This page is about designing a small protein to bind the ASCH domain-containing protein from Betaproteobacteria. Nothing here is measured: both the structures and the verdicts on binding are computed, the verdicts coming from how each modelled interface scores.

Target sequence: MSWKLALPLWIRRLTLGTARYRWERVEDTPDEPAPGVIYLIGDGPEAWSAAMVCPCGCEALVSLSLIPTDRPRWKASVSPAGEISLHPSVWRKRGCRSHYSVVRGKIVWARGRARAPD
Starting binder sequence: MKLEDFKSDKEAVEETVKFFKEHPEELKSEKAKEFLKLLEKWKEGKASDEEVQKFIRKLMKNPKRRKIFKELFFKLMNFINRQNYEQ

A model of the two together, with the target as the first chain:
């Protein structure tokens, strides 16, 4: 944690924006969520939320509903090779205002916001 | 308690307070009191959506509380997501 705060934002964003994201099925969000991991949160066979440290490097926790009747809501899918995708894109209205998709474990930045540090 | 979507910050806070009053042992906890104070500030624009979401996640770490409050906390999180994400 302290090492990440010492690095410039553009280095943190490059690291997180080019990582291959993993996923973990959990009942609760961890106290210290690991960067590069998408947590699928739920206490039954289906997850109701996906959470991850924002890939832009701002350290905010992104929390997305997977509940089919919610608006907004997202769908998480895992390929046969274990690669996670999220649909549709994540577009924050506040904070860093990042806009990206998660496609088979990789962050795909939307135009005009991709990989640029603030 | 009705668990329909919240229409406003005011309604969200009022329904949350009502639900906690139906569970007085949880209302006595220091965390519950702190949460309700945070929600009042949030309604007044004096606390951020992220602060509320973070606190809800802390509250849900307790399995007993999660079992009782899960549906309420889902509604709060969804209401906040409407304000935080484009879709």
């Amino acid at each position: 944690m302290s090492w990440k705060l010492a690095l410039p934002l553009w280095i943190r964003r490059l690291t997180l924006g080019t990582a291959r994201y993993r996923w973990e099925r959990v009942e609760d969000t961890p106290d210290e969520p690991a960067p590069g991991v998408i947590y699928l949160i739920g206490d039954g066979p289906e997850a109701w939320s996906a959470a991850m440290v924002c890939p832009c490097g701002c350290e905010a926790l992104v929390s997305l509903s997977l509940i089919p009747t919610d608006r907004p809501r997202w769908k998480a899918s895992v390929s046969p090779a274990g690669e996670i995708s999220l649909h549709p894109s994540v577009w924050r209205k506040r904070g860093c205002r990042s806009h990206y998709s998660v496609v088979r474990g990789k962050i795909v930045w939307a135009r005009g916001r991709a990989r640029a540090p603030d | 308690m009705k668990l329909e979507d919240f229409k406003s910050d005011k309604e969200a806070v009022e329904e949350t307070v009502k639900f906690f009053k139906e569970h007085p042992e949880e209302l006595k906890s220091e965390k519950a009191k702190e949460f309700l104070k945070l929600l009042e500030k949030w309604k007044e624009g004096k606390a951020s959506d992220e602060e509320v979401q973070k606190f809800i996640r802390k509250l849900m770490k307790n399995p007993k509380r999660r079992k009782i409050f899960k549906e309420l906390f889902f509604k709060l999180m969804n209401f906040i997501n409407r304000q935080n994400y484009e879709q």

Problem: What's the likely effect of N84A on the starting design?

Solution: Likely a large loss in binding, so the starting design stays the best. Binder Asn84 sits in the last helix, where its backbone hydrogen-bonds with the backbone of target Lys93. With Ala84 the model no longer places the binder reliably. Alanine can still form backbone bonds, so the lost contact alone doesn't explain the drop.

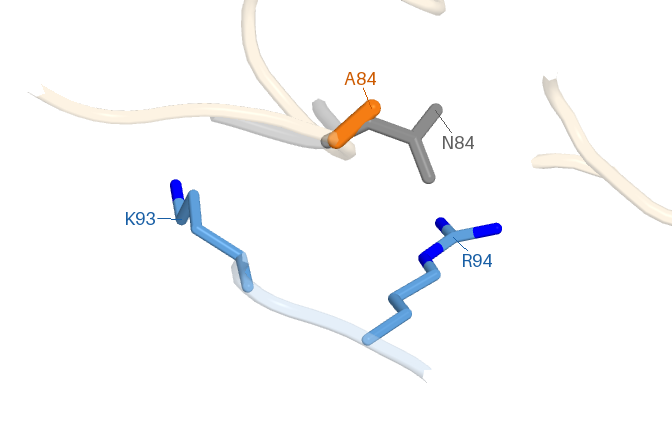
Close-up of N84A, with the old side chain in gray, the new one in orange and target residues Lys93 and Arg94 in blue. Dashes in these pictures mark polar contacts in a single prediction; the text counts only contacts that most of the models share.

Problem: I am working through a panel of designs and would really appreciate your view: does Q53M make the binder stick better to the target?

Solution: Yes, it improves predicted binding, and the change is carried forward. Gln53, in the fourth helix, has no steady contact with the target. Met53 just grazes target Ser63. A nonpolar side chain may suit this edge of the interface better, but so faint a touch hardly accounts for the gain.

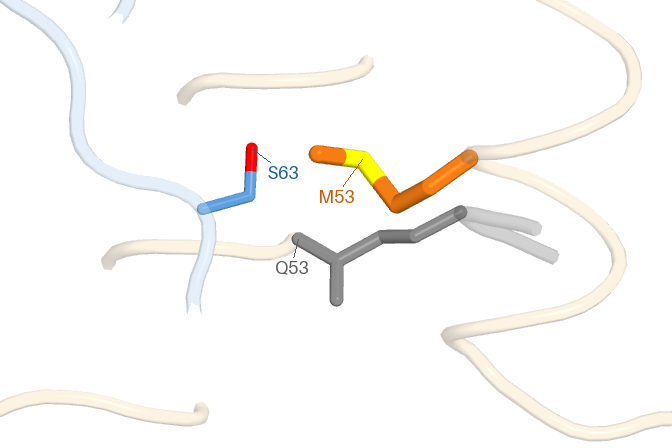
Close-up of Q53M, with target residue Ser63.

Problem: Would N84L be a step backward for this binder?

Solution: No, a step forward in the predictions, and Leu84 joins the best design so far. The backbone bond to target Lys93 is kept. Elsewhere, binder Arg57 now rests against target Thr29, while Lys61 and Lys70 form salt bridges with Asp31 and Asp43. Leucine's larger nonpolar side chain may suit this position better than alanine's small one, though its own contact is unchanged.

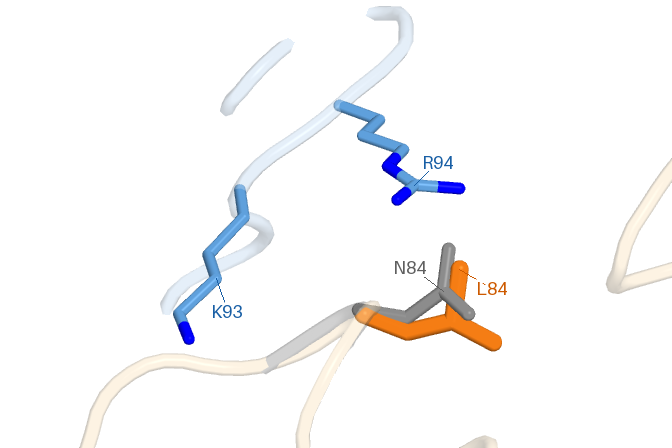
Close-up of N84L, with target residues Lys93 and Arg94.

Problem: Would the F74I variant be a stronger or a weaker candidate for binding the target?

Solution: Much weaker, it seems from the model, and Phe74 stays. This residue, in the last helix, lies against target Trp48 and Ile67. Ile74 keeps Trp48 but loses Ile67. Isoleucine is nonpolar too, but it is smaller and has no aromatic ring, which probably leaves this greasy patch less well covered.

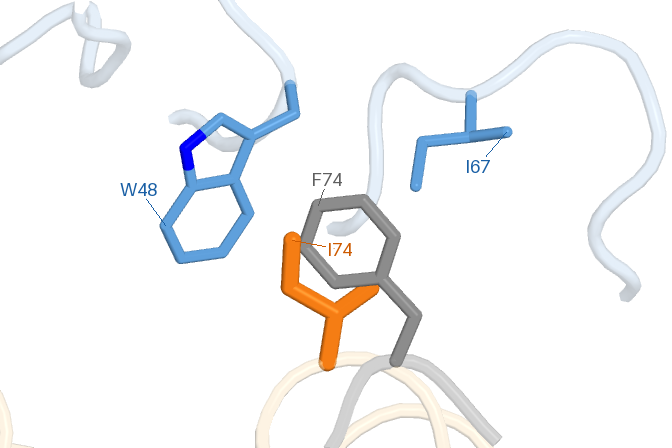
Close-up of F74I, with target residues Trp48 and Ile67.

Problem: Give me a call on E15I together with E86R: keep, cut, or indifferent?

Solution: Cut; predicted binding worsens greatly, and neither change is carried forward. Glu15, in the first helix, doesn't steadily touch the target. Glu86, in the C-terminal tail, pairs backbone to backbone with target Trp91 and lies against Trp91 and Lys93. The variant has no dependable placement on the target, and this pair alone can't show which change is to blame.

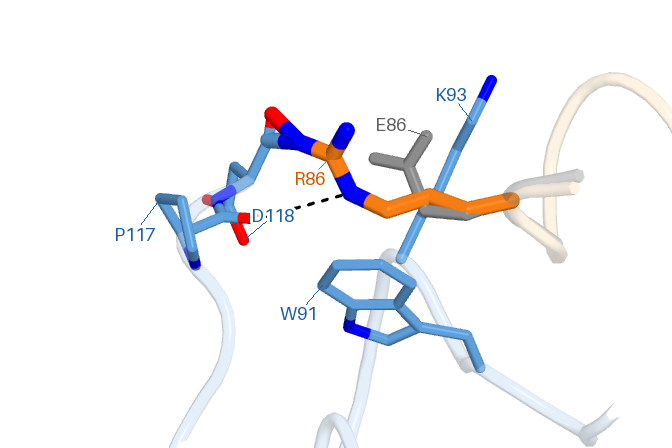
Close-up of E86R from the double variant, with target residues Trp91, Lys93, Pro117 and Asp118.

Problem: What does M77W do to the binder's affinity for the target?

Solution: Lowers it sharply, according to the predictions, so Met77 stays. Met77, in the last helix, makes no steady contact, whereas Trp77 reaches target Trp48, Ser49 and Ser63. The variant therefore gains contacts and still fares far worse. Tryptophan's bulk may strain the fit, but the contacts don't show this.

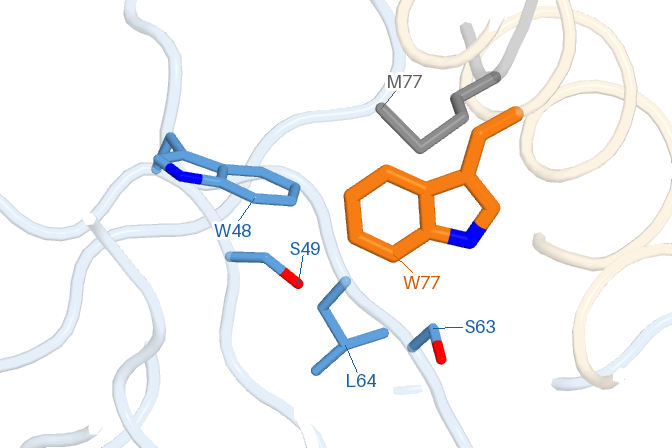
Close-up of M77W, with target residues Trp48, Ser49, Ser63 and Leu64.

Problem: What's the likely effect of E86R on its own?

Solution: Likely a gain in binding, and Arg86 enters the best design so far. It keeps everything Glu86 had: the backbone pairing with target Trp91 and the packing against Trp91 and Lys93. Those contacts don't explain the gain, and nor does simple charge, since Lys93 is positive too. Because E86R does well alone on the same parent, the earlier double variant's failure points to E15I or to the combination.

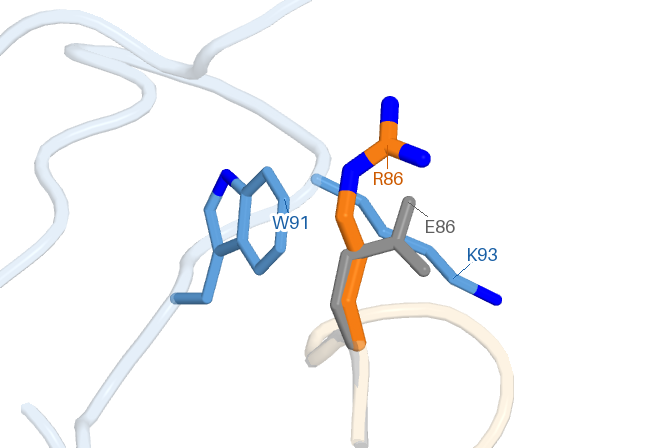
Close-up of E86R, with target residues Trp91 and Lys93.

Problem: Here is another from the panel: does E44K make the binder stick better to the target?

Solution: No, it makes predicted binding much worse, and Glu44 stays. This position, in the third helix, has no steady target contact before or after the change. The interface offers no explanation. Reversing a charge here may upset the binder's own fold, but that is a guess.

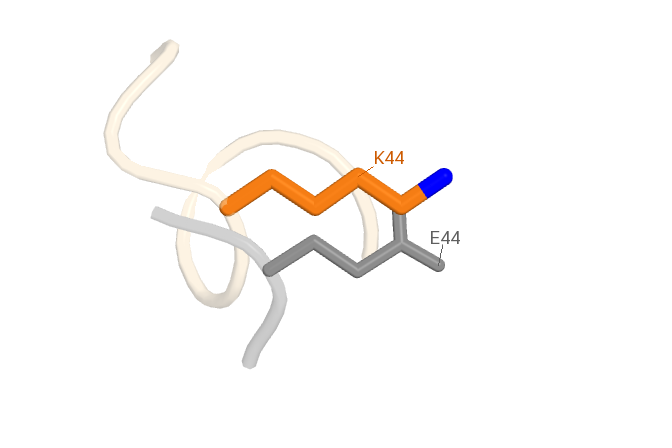
Close-up of E44K, with no target residue close enough to be drawn.

Problem: Would E26F be a step backward for this binder?

Solution: Yes, predicted binding worsens by a wide margin, and Glu26 is retained. Glu26 is in the second helix, without a steady contact to the target. With Phe26 the model can't settle on a trustworthy complex. Swapping a charged side chain for a large greasy one may disturb the binder itself, since no lost contact at this site accounts for the result.

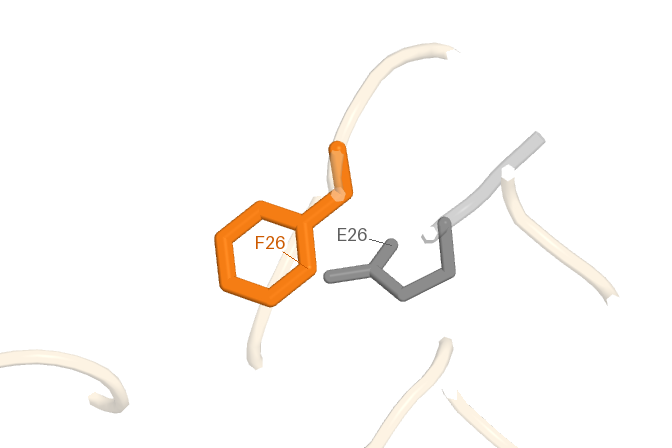
Close-up of E26F, with no target residue close enough to be drawn.

Problem: Would the K67E variant be a stronger or a weaker candidate for binding the target?

Solution: Neither; it seems equivalent in the predictions, and the best design so far keeps Lys67. The residue is in the last helix and has no steady contact with the target, as either lysine or glutamate. That fits the flat result: here, even a reversed charge appears to matter little.

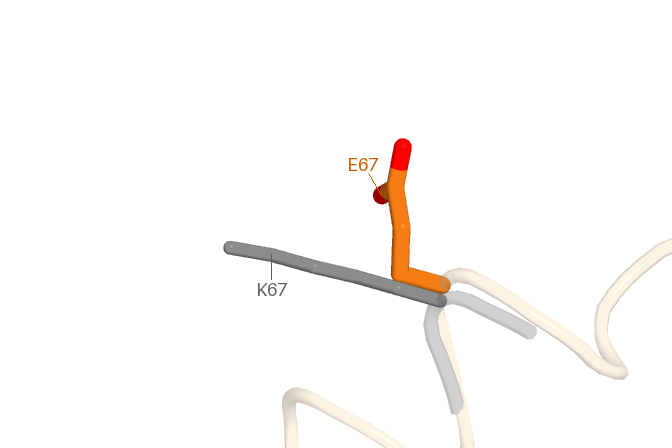
Close-up of K67E, with no target residue close enough to be drawn.

Problem: Give me a call on E4K plus E15V: keep, cut, or indifferent?

Solution: Cut; the model has binding falling steeply, and both glutamates stay. Glu4 lies in the loop at the start of the chain and Glu15 in the first helix, neither in steady contact with the target. The variant loses its reliable docking, but the contacts don't say why, and the two effects can't be separated here.

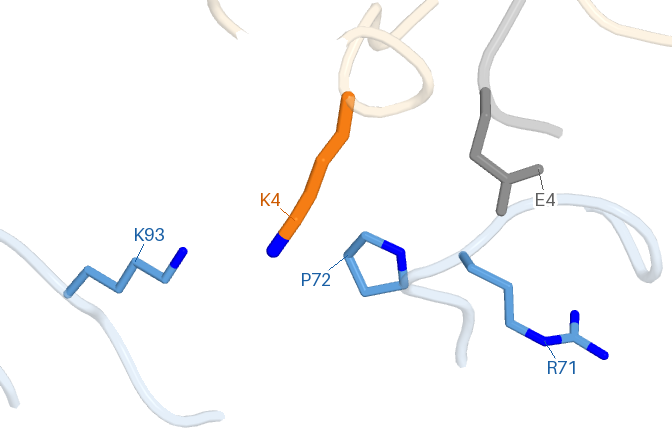
Close-up of E4K from the double variant, laid onto the earlier design's pose, with target residues Arg71, Pro72 and Lys93.

Problem: What does K75L do to the binder's affinity for the target?

Solution: Lowers it considerably, by prediction, so Lys75 remains. Neither Lys75 nor Leu75, in the last helix, steadily touches the target. The one listed loss is elsewhere, where binder Arg66 no longer packs against target Asp43. Replacing a charged residue with a greasy one may have indirect effects, but that single loss is thin evidence for so large a drop.

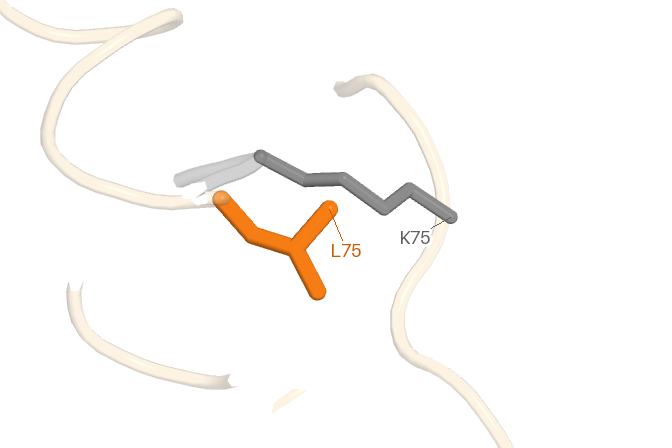
Close-up of K75L, with no target residue close enough to be drawn.

Problem: What's the likely effect of Y85E combined with R86A?

Solution: Likely a large loss in binding, so Tyr85 and Arg86 both stay. In the tail, Tyr85 nestles among target Val62, Leu64, Trp74, Val90 and Arg92, and its side chain hydrogen-bonds to the backbone of Ser63. Arg86 contacts Trp91 and Lys93. The variant has no dependable pose. A charged glutamate seems a poor match for that mostly nonpolar pocket, though the share due to R86A is unknown.

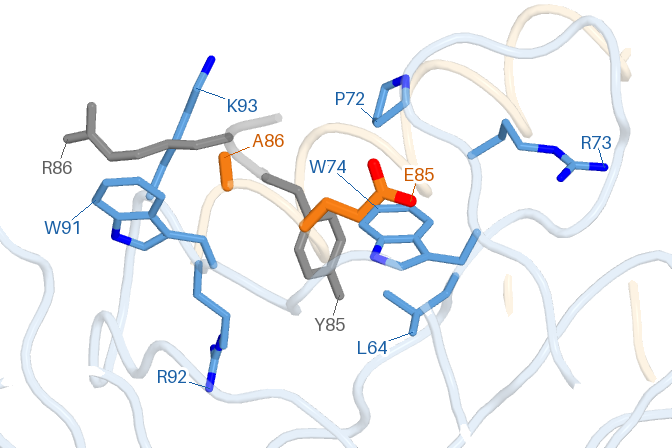
Close-up of Y85E and R86A, laid onto the earlier design's pose, with target residues Leu64, Pro72, Arg73, Trp74, Trp91, Arg92 and Lys93.

Problem: One more opinion, please: does R86P make the binder stick better to the target?

Solution: No, it makes predicted binding far worse, and Arg86 is kept. Arg86 pairs through its backbone with target Trp91 and also packs on Trp91 and Lys93. With Pro86 the modelled placement becomes unreliable. Proline's ring restricts the backbone, which probably suits a backbone-pairing position badly.

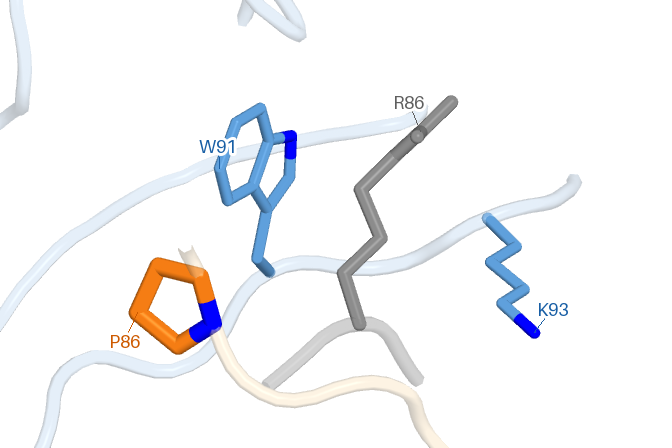
Close-up of R86P, laid onto the earlier design's pose, with target residues Trp91 and Lys93.

Problem: Would E15V, made alone, be a step backward for this binder?

Solution: Yes, predicted binding worsens greatly, and Glu15 stays. Without any steady target contact to lose, the variant still ends up with no reliable pose. E15V is thus enough by itself to cause a failure like that of the pair with E4K. A nonpolar side chain may harm the first helix or its surroundings, but the interface can't confirm it.

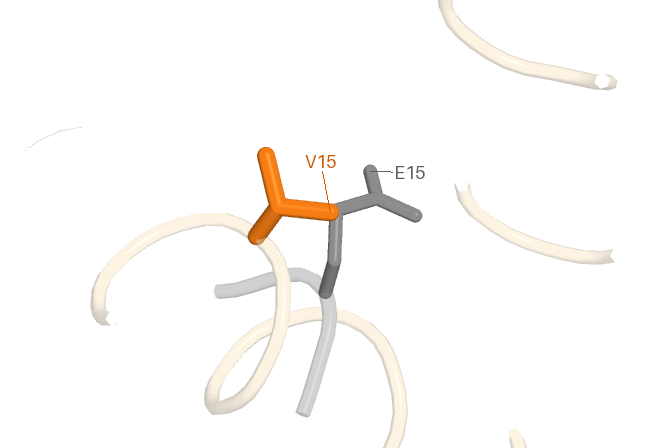
Close-up of E15V, laid onto the earlier design's pose, with no target residue close enough to be drawn.

Problem: Would the K61G variant be a stronger or a weaker candidate for binding the target?

Solution: Much weaker, it seems from the model, so Lys61 stays. From the fourth helix, Lys61 forms salt bridges with target Asp28 and Asp31, and its side chain hydrogen-bonds to the backbone of Thr29. Gly61 has no side chain and keeps only a trace of contact with Asp28. Binder Arg66 also loses its salt bridge to Asp28. Losing positive charge beside these acids likely explains much of the drop.

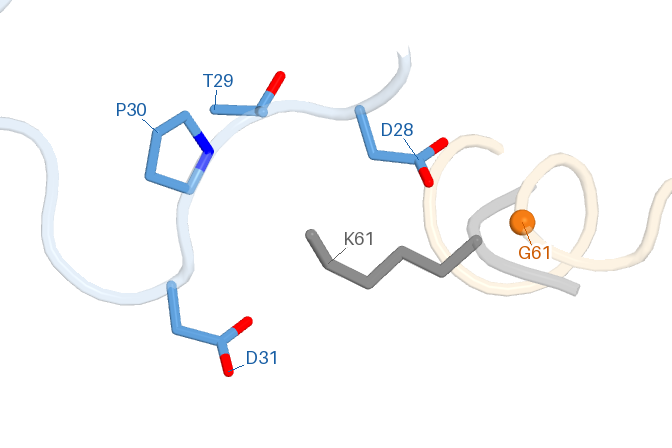
Close-up of K61G, with target residues Asp28, Thr29, Pro30 and Asp31.

Problem: Give me a call on Q87N: keep, cut, or indifferent?

Solution: Cut; predicted binding worsens markedly, and Gln87 remains. This last residue packs on target Pro72 and Pro88, and its side chain hydrogen-bonds to the backbone of Arg73. Asn87 manages only a light touch on Pro72. Asparagine has the same amide group on a shorter side chain, so it probably falls short. Some contacts of Arg57, Lys61 and Asn81 disappear as well.

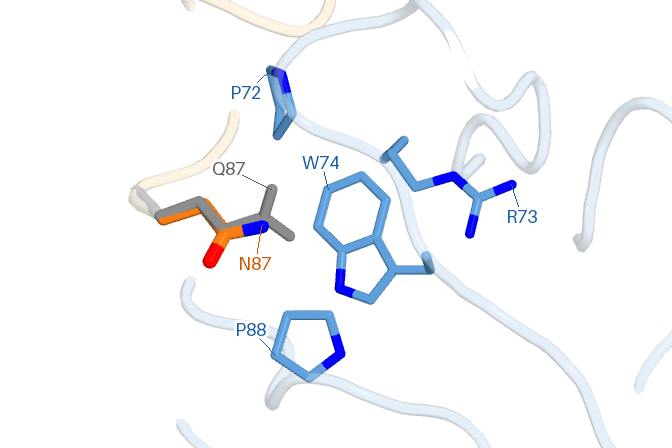
Close-up of Q87N, with target residues Pro72, Arg73, Trp74 and Pro88.

Problem: What does E30K with R57L do to the binder's affinity for the target?

Solution: Raises it, in the predictions, and both changes are carried forward. Position 30, in the third helix, has no steady target contact before or after. In the fourth helix, Arg57 touches target Thr29 and Leu61, while Leu57 keeps only Thr29. The contacts don't explain the gain, and the two changes aren't tested apart.

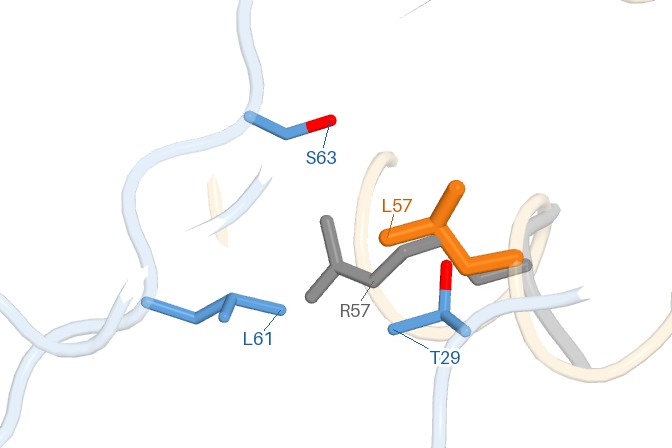
Close-up of R57L from the double variant, with target residues Thr29, Leu61 and Ser63.

That last variant is the best overall, predicted to bind far better than the starting design. It carries Q53M, N84L, E86R, E30K and R57L.

Final binder sequence: MKLEDFKSDKEAVEETVKFFKEHPEELKSKKAKEFLKLLEKWKEGKASDEEVMKFILKLMKNPKRRKIFKELFFKLMNFINRQLYRQ

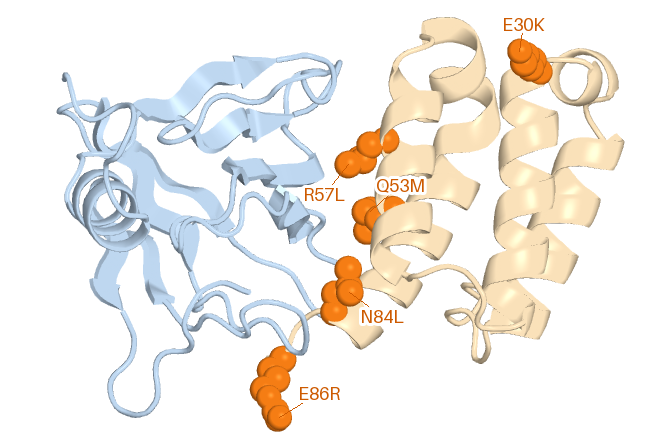
The whole final complex, with the target in pale blue, the binder in pale orange and the side chains that differ from the start as orange spheres.

So what does this target want from a binder? The predictions favor positive side chains facing its acidic residues: Lys61 near Asp28 and Asp31, with Arg66 and Lys70 near Asp43, though only Lys61 is tested directly. Against Trp48 and Ile67 they favor a large aromatic at position 74, where isoleucine falls short. In the tail, Tyr85 fills a mostly nonpolar pocket and also hydrogen-bonds; the loss on replacing it comes with a second change, so its own share is unproven. Position 86 needs a backbone free to pair with Trp91, with arginine favored over glutamate and proline disfavored. Position 87 favors the reach of glutamine over asparagine, and position 84 favors leucine, with alanine doing poorly.

Away from the contacts, caution pays. Changes at Glu15, Glu26, Glu44 and Lys75 are all predicted to be costly, while K67E is neutral. Extra contact is no guarantee either, as M77W shows. The predictions favor protecting the charged and tail contacts, and checking that each change leaves the binder itself sound.